User: The target is a BlaI/MecI/CopY family transcriptional regulator from an Omnitrophica bacterium.

Target sequence: MDRGAVLARRASKIPTELELEILKILWRDGKSTVRHVRDELALTRDLAHTTVITTMKVMIEKGYLERSKEEKKFLYSPTLPREEVEGKVVGDVVGRVFDGSPLALMLNILDQAEIQKSDLDNLREYIEQKSQEVGE

Starting minibinder: SPLAGLPPEQRKEYDELMDIFTGGAQDTDAEMEAYFAELLREHPELRDRALAAARFYIEHDPDPDDRALSRRVLRILERVVAQ

Folding the sequences together gives this model.
């Protein structure tokens, strides 16, 4: 066993970029075959069918996907809702890049993004809702 | 590519057959063999078609790893047929 493989497993608290793309396809399209996933990935990547199979096998082992058999086919679906995975990815970025400060991330986004006034108004409303949760 | 030159209906059929028979590639060969045996017992009409599809992709798929997967499928199919 080499150190590279061990370090990758210890660092794999969130999906890799490829794994997240696979999850996005499945959240969008529902239960799907490996072939369908590979065909959708081919719009932006040139991957062998076996690479997609191996990646999705690892994803089952990590608990990101589950497999079922329907109509003579094996179908794959996510085990986690999109919001939960997104929260984990954001938490990882906050921890690694912003020294555990969600505020630092939020201010960075506000300083850099092209934000429309309607989005700011929606954000203000959401912040108010979260602030009220402290009083409970 | 040779895959692009096939009539659309034949390509669709071969793709669907390979989806069925490669879907268990995450399992051991023994587990795939049991699955193929059950599937071909219930649907004997797939036998020759699956063999043809696997052989086609072994010969024409440009990716050597995908060809190896098709060889694995063919090997297991042939074992089931021989039983």
């Amino acid at each position: 066993m080499d150190r590279g493989a061990v370090l990758a497993r210890r660092a794999s608290k969130i999906p890799t970029e490829l794994e997240l793309e696979i999850l996005k396809i499945l959240w969008r399209d529902g239960k799907s075959t490996v072939r369908h996933v590979r065909d959708e990935l081919a719009l932006t990547r040139d991957l062998a069918h076996t690479t997609v199979i191996t990646t999705m096998k690892v994803m089952i082992e990590k608990g990101y996907l589950e497999r079922s058999k329907e109509e003579k086919k094996f179908l794959y679906s996510p085990t986690l809702p999109r919001e939960e995975v997104e929260g984990k990815v954001v938490g990882d970025v906050v921890g690694r890049v912003f020294d555990g400060s969600p505020l630092a991330l939020m201010l960075n986004i506000l300083d850099q993004a092209e934000i429309q006034k309607s989005d700011l108004d929606n954000l203000r409303e959401y912040i108010e809702q979260k602030s009220q949760e402290v009083g409970e | 590519s040779p895959l692009a030159g096939l009539p659309p209906e034949q390509r669709k059929e071969y793709d669907e057959l390979m989806d069925i028979f490669t879907g268990g590639a995450q399992d051991t060969d023994a587990e795939m063999e049991a699955y193929f045996a059950e599937l071909l017992r219930e649907h004997p009409e797939l036998r020759d078609r699956a063999l043809a599809a696997a052989r086609f992709y072994i010969e024409h798929d440009p990716d050597p790893d995908d060809r190896a997967l098709s060889r694995r499928v063919l090997r297991i199919l042939e074992r089931v047929v021989a039983q």

Model: All structures and outcomes here are model predictions, untested by experiment.

User: Verdict on Asp27Glu + His43Gln?

Model: Predicted to be detrimental. In the starting binder, loop residue Asp27 forms a salt bridge with target Arg67, and His43 rests against target Lys72. Glutamate keeps the charge, but the variant has no reliable placement, so neither mutation can be singled out.

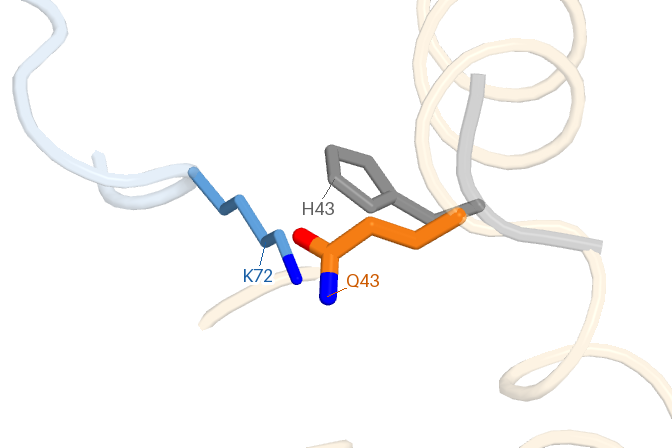
His43Gln beside target Lys72, overlaid on the earlier pose, with the old side chain gray, the new orange and target residues blue. The close-ups each come from a single predicted structure, whose polar contacts are dashed; the text goes by what most predictions agree on, which may be fewer bonds.

User: Tell me if Gln26Tyr + Tyr35Val compromises binding.

Model: Yes, predicted binding is compromised. The binder's Gln26 hydrogen-bonds to target Tyr76 and the Ile53 backbone, while its Tyr35, in helix 2, lies against target Lys69 and Phe74 and bonds to the Lys72 backbone. The new pose is uncertain, though valine cannot supply that last bond.

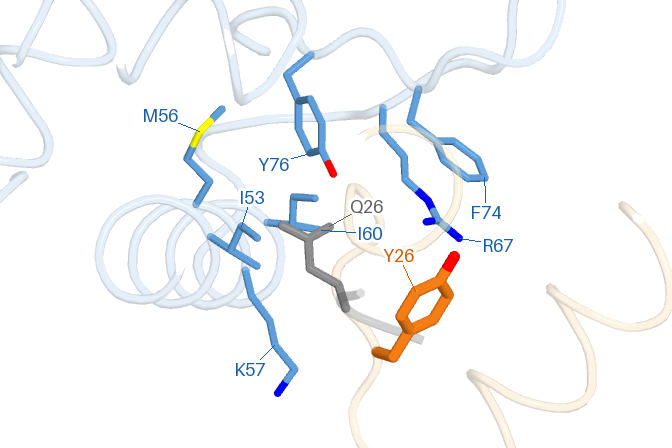
Gln26Tyr among target Ile53, Lys57, Phe74 and Tyr76.

User: Does Thr22Gln + Gln26Asp reduce the binder's affinity for the target?

Model: Yes, predicted affinity decreases. Binder Thr22, in helix 1, only grazes target His49 and Ile53. Aspartate may be too short to preserve Gln26's hydrogen bonds, but no dependable pose confirms that.

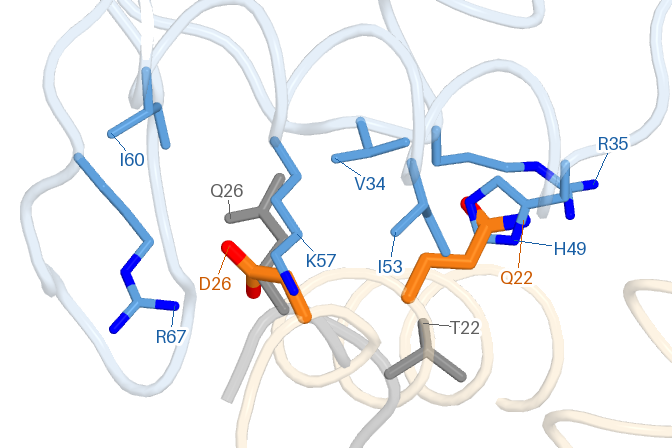
Thr22Gln + Gln26Asp overlaid on the earlier pose, near target His49, Ile53 and Lys57.

User: What does Asp15Ser + Ile20Met do to the binder's affinity?

Model: Nothing meaningful; computed affinity holds steady, and the starting design remains the incumbent. In helix 1, Asp15 touches target Arg35 and Ile20 touches target Lys72. Their replacements' contacts are unresolved.

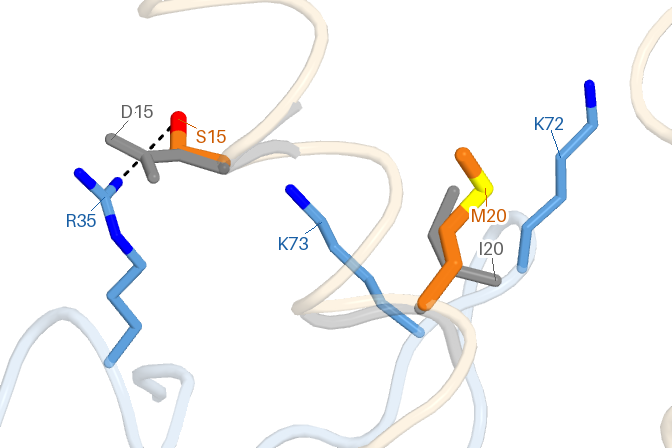
Asp15Ser + Ile20Met near target Arg35, Lys72 and Lys73.

User: Say we engineer Met18Tyr + Gln26Met into the binder. Gain, loss, or no real change?

Model: A predicted gain, making this the incumbent. Binder Met18 has no steady contact, whereas Tyr18 meets target His49, plausibly a favorable pairing of rings. Met26 gives up glutamine's hydrogen bonds and just brushes target Phe74.

Elsewhere, binder Asp27 switches its salt bridge from target Arg67 to Lys57, and the binder's Gly24 backbone bonds to Arg67. Binder Ala25 and Asp65 loosen from target Ile53 and Thr50, respectively. The credit belongs to the pair.

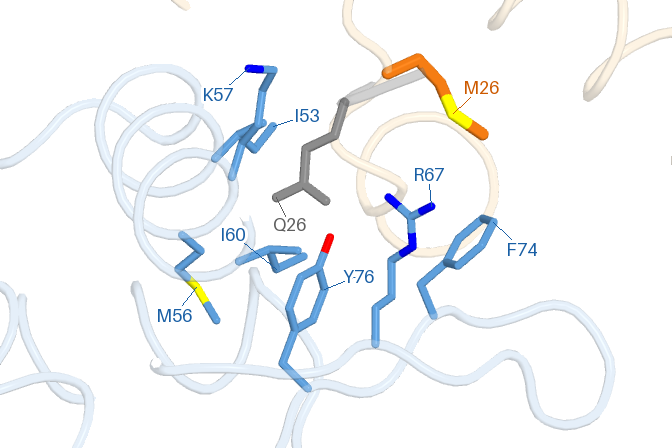
Gln26Met among target Ile53, Met56, Lys57, Ile60 and Phe74.

User: Describe how the Tyr18Gln + Met26Leu variant binds compared with the incumbent.

Model: It is predicted to bind much more weakly, with no trustworthy pose. Glutamine removes the ring that meets target His49, and branched leucine replaces the flexible methionine near target Phe74. Either could matter.

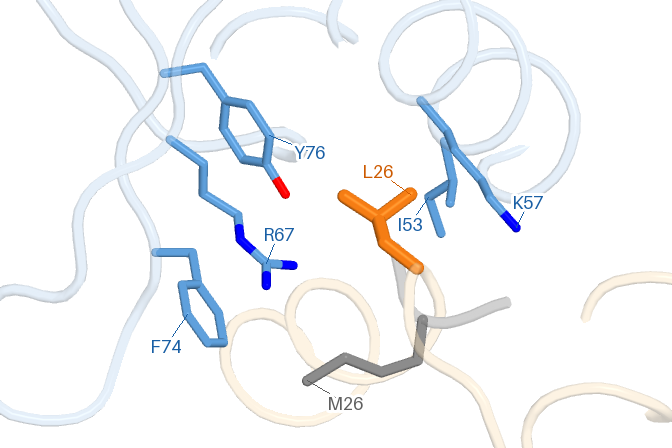
Met26Leu near target Ile53, Lys57, Phe74 and Tyr76.

User: Verdict on Ile20Glu + Met26Leu?

Model: Strongly detrimental in the prediction, and the placement is unclear. Binder Ile20 leans on target Lys72, perhaps using the lysine's hydrocarbon stem, which glutamate would suit less well. Met26Leu recurs, making it a suspect too.

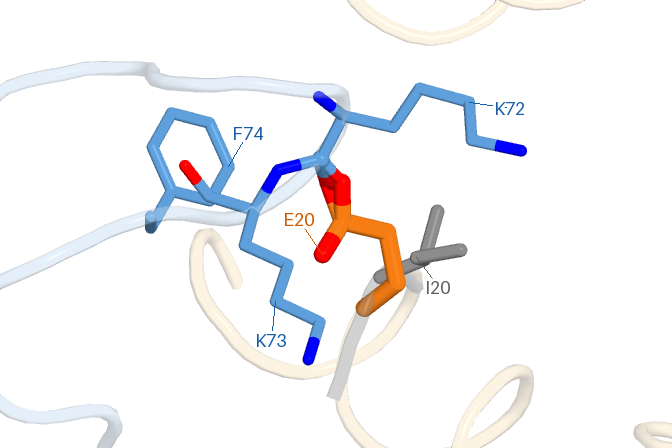
Ile20Glu beside target Lys72, Lys73 and Phe74.

User: Tell me if Ala25Gln + Asp66Gln compromises binding.

Model: Yes, modelled binding weakens. In the binder's loop, Gln25 improves on alanine's glancing contacts, bonding to target His49 and lying against Ile53. But Asp66, in helix 4, sits against target Ala48 and bonds to the His49 and Thr50 backbone, whereas Gln66 only skims Arg38 and His49.

The pose shifts, parting binder Tyr18 from target His49 and breaking the hydrogen bonds of binder Thr22 and Gly24. Aspartate's short carboxylate may be an anchor suited to the backbone amides at that helix's start.

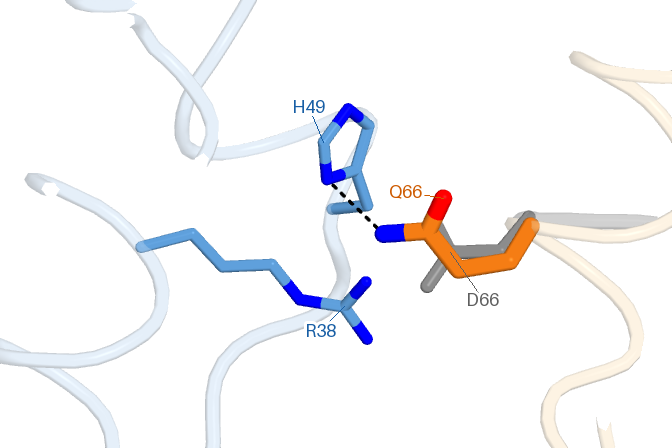
Asp66Gln near target Arg38 and His49, with the old binder overlaid on the new pose.

User: Does Asp15Tyr + Ala25Lys reduce the binder's affinity?

Model: Yes, predicted affinity falls sharply. Tyrosine cannot keep the salt bridge that the incumbent's Asp15 makes with target Arg35, and Lys25 brings positive charge near target Lys57 and Arg67. Repulsion is plausible, but the pose is too uncertain to tell.

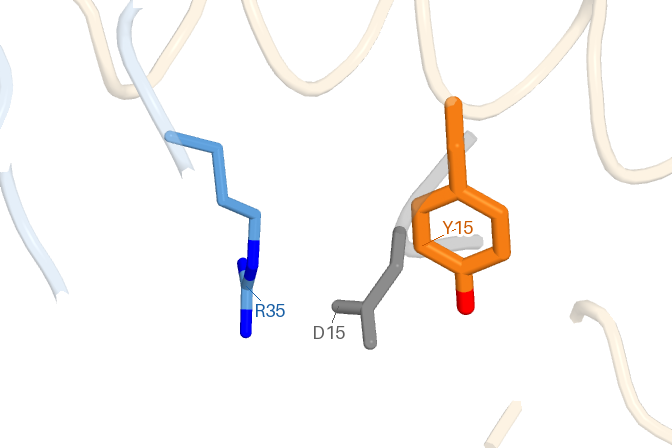
Asp15Tyr beside target Arg35, overlaid on the earlier pose.

User: What does Asp15Glu + Tyr18Leu do to the binder's affinity?

Model: It lowers computed affinity greatly, leaving no convincing pose. Glutamate retains the charge facing target Arg35, while leucine removes the ring against target His49. That loss seems the likelier cause, though it isn't isolated.

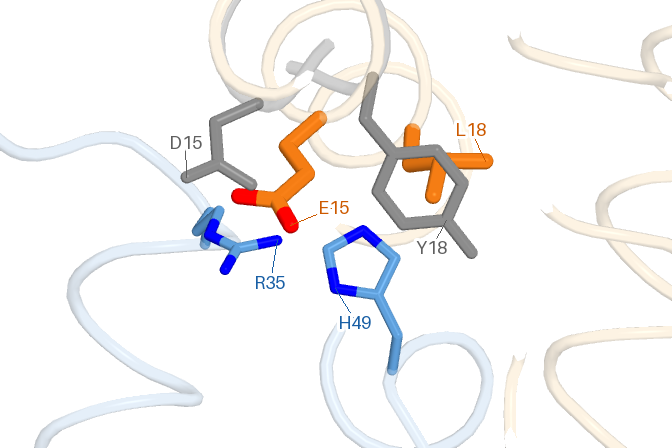
Asp15Glu + Tyr18Leu overlaid on the earlier pose, beside target Arg35 and His49.

User: Say we engineer in Ile20Glu + Gly23Val. Gain, loss, or no real change?

Model: A large predicted loss, without a settled placement. Binder Gly23 bonds through its backbone to target Tyr76, a close approach that valine could obstruct. Ile20's contact with target Lys72 is also at stake again.

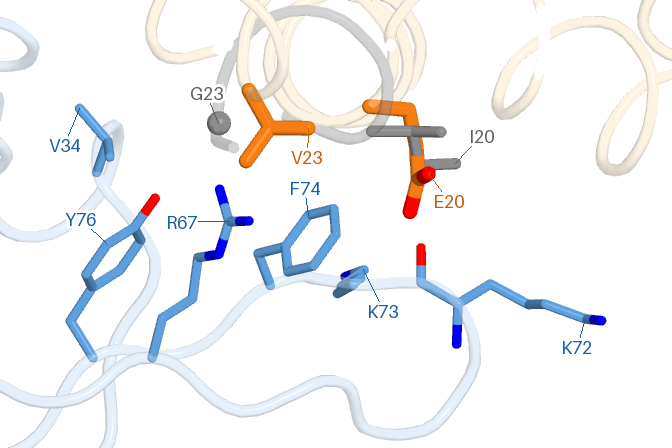
Ile20Glu + Gly23Val near target Lys72, Phe74 and Tyr76.

User: Describe how the Leu39Lys + Asp65Gln variant binds compared with the incumbent.

Model: It is predicted to bind more tightly and becomes the incumbent. In helix 2, Lys39 touches target Lys72 as leucine does. In helix 4, Gln65 hydrogen-bonds to target Thr50, which aspartate hardly reaches, so the extra length may help. Binder Asp19 also gains a salt bridge with target Arg35 and contact with Lys73.

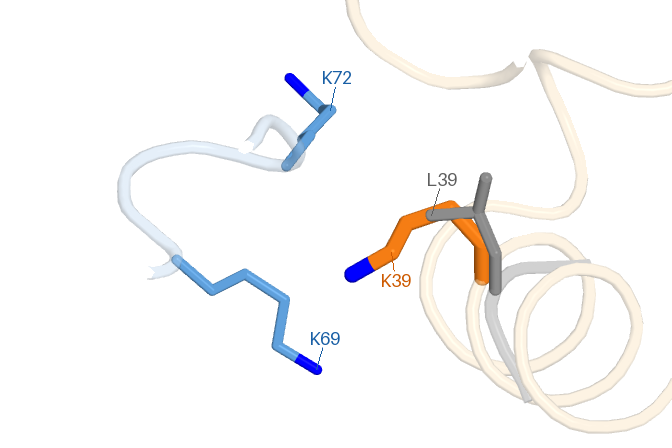
Leu39Lys near target Lys69 and Lys72.

User: Verdict on Tyr18Leu + Tyr35Lys?

Model: Predicted to be very detrimental, with an unreliable pose. Binder Tyr18 now contacts target Arg35 as well as His49, and leucine may cover them poorly. Lys35 replaces a ring lying against target Lys69 and Phe74, potentially setting like charges together.

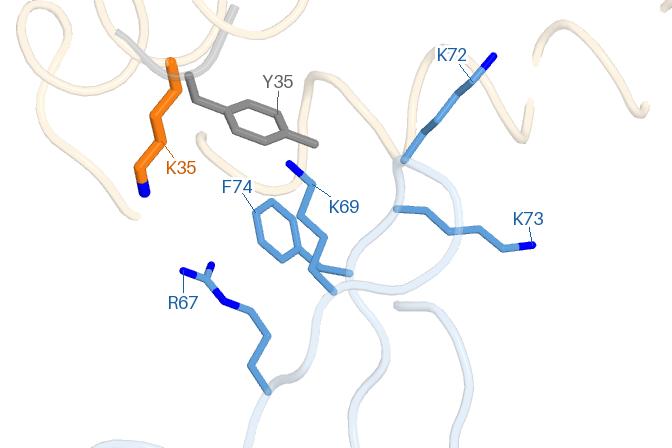
Tyr35Lys near target Lys69, Lys72 and Phe74.

User: Tell me if Asp15Ser + Tyr35Glu compromises binding.

Model: It doesn't; predicted binding strengthens, and this becomes the incumbent. Binder Glu35 loses tyrosine's bond to the target's Lys72 backbone, but keeps the Phe74 contact and forms a salt bridge with Lys69. Binder Lys39 now bonds to that backbone instead, and binder Ile20 reaches target Lys73.

Ser15 gives up the salt bridge to target Arg35, so that bridge appears dispensable. Charge pairing at Glu35 plausibly explains the gain, though the mutations come together.

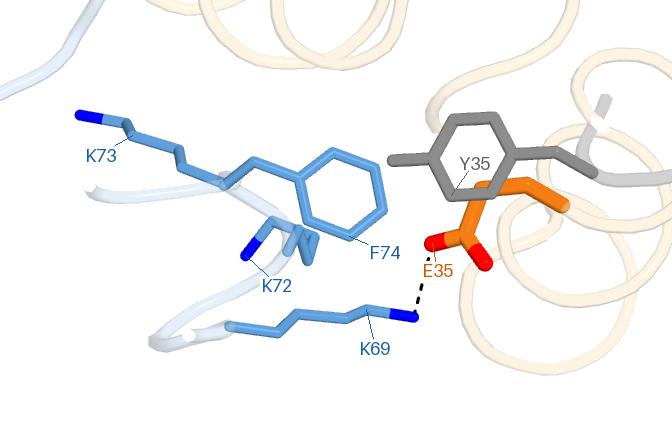
Tyr35Glu near target Lys69, Lys72 and Phe74.

User: Does Ser15Trp + Leu69His reduce the binder's affinity?

Model: Yes, expected affinity drops steeply. Trp15 contacts target Arg35 more than serine does, and His69, in helix 4, touches target Thr50 as leucine does. Binder Ile20 loses target Lys73, but these contacts hardly explain so large a drop.

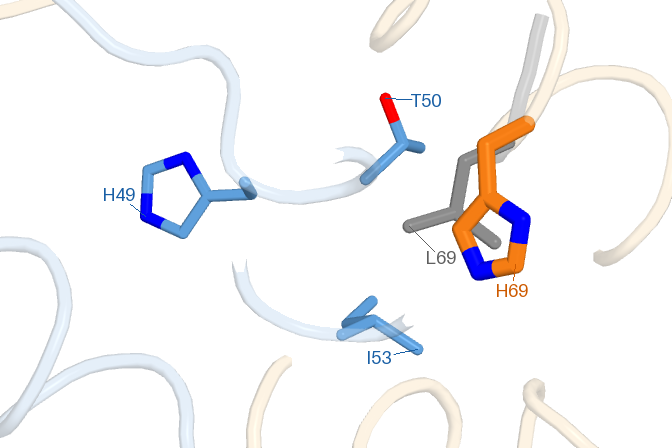
Leu69His near target His49, Thr50 and Ile53.

User: What does Lys39Leu + Leu46Asp do to the binder's affinity?

Model: Nothing meaningful in the prediction, so the incumbent stays. Both positions face target Lys72. Leu39 trades a backbone hydrogen bond for nonpolar contact, while Asp46, in helix 3, trades nonpolar contact for a salt bridge. Such an exposed bridge may add little.

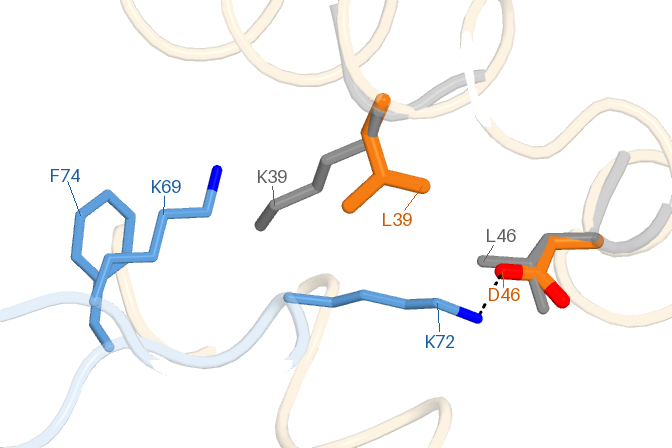
Lys39Leu + Leu46Asp near target Lys69, Lys72 and Phe74.

User: Say we engineer in Gly24Val + Leu46Asp. Gain, loss, or no real change?

Model: A predicted loss. Val24 presses against target Phe74, which glycine only grazes, and Asp46 again pairs with target Lys72. Binder Thr22 gains target Val34 and Ile53, and the binder's Gly23 backbone bonds to Arg67, but binder Asp19 loses target Lys73. Since Asp46 appears in a neutral variant, valine straining the end of helix 1 is a reasonable guess.

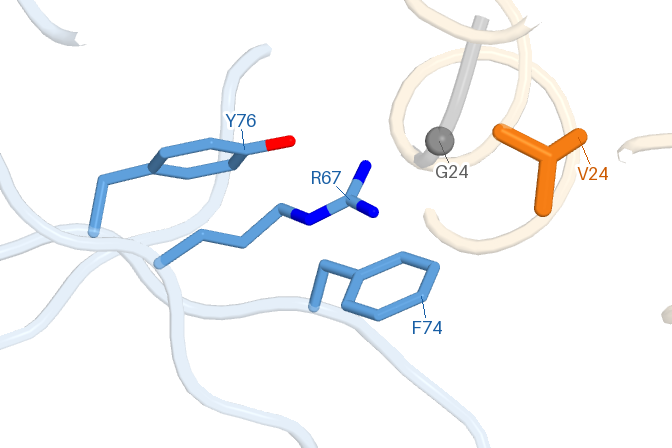
Gly24Val near target Arg67, Phe74 and Tyr76.

User: Describe how the Lys39Leu + Val73Ile variant binds compared with the incumbent.

Model: It is predicted to bind about equally, and the incumbent stays. Leu39 again replaces the hydrogen bond to target Lys72 with simple contact. Binder position 73, in helix 4, makes no lasting contact with either side chain. Binder Met26 loses a backbone bond to target Lys57, at no evident net cost.

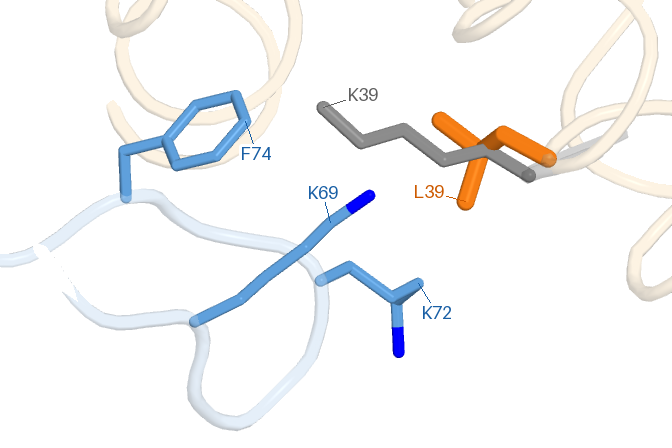
Lys39Leu near target Lys69, Lys72 and Phe74.

User: Which design is best overall?

Model: The one carrying Asp15Ser + Met18Tyr + Gln26Met + Tyr35Glu + Leu39Lys + Asp65Gln. It is predicted to bind far better than the start, with a confidently modelled interface.

Final sequence: SPLAGLPPEQRKEYSELYDIFTGGAMDTDAEMEAEFAEKLREHPELRDRALAAARFYIEHDPDPQDRALSRRVLRILERVVAQ

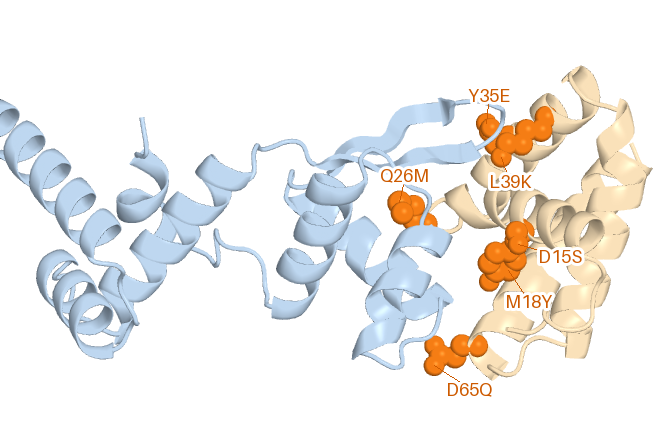
The final complex, with the target pale blue, the binder pale orange and side chains that differ from the start as orange spheres.

User: What does this target want from a binder?

Model: The predictions favor acids facing its basic residues: binder Asp19 with target Arg35, Asp27 with Arg67, and Glu35 and Glu38 with Lys69.

They also favor an aromatic binder Tyr18 against target Arg35 and His49, and a nonpolar Ile20 against Lys72 and Lys73. Flexible Met26 ends up nestled among target Ile53, Met56, Lys57, Ile60 and Tyr76. In helix 4, short, acidic Asp66 holds the target's His49 and Thr50 backbone, while polar Gln65 and nonpolar Leu69 meet Thr50. Binder positions 39 and 46 seem more tolerant, and serine suffices at 15.

The predictions discourage replacing binder Tyr18 or Asp66, adding bulky rings at 15, or putting valine at 23 or 24. They also disfavor glutamate at 20, leucine at 26 and lysine at 25 or 35. Every variant changes two residues, so these single-position preferences remain inferences.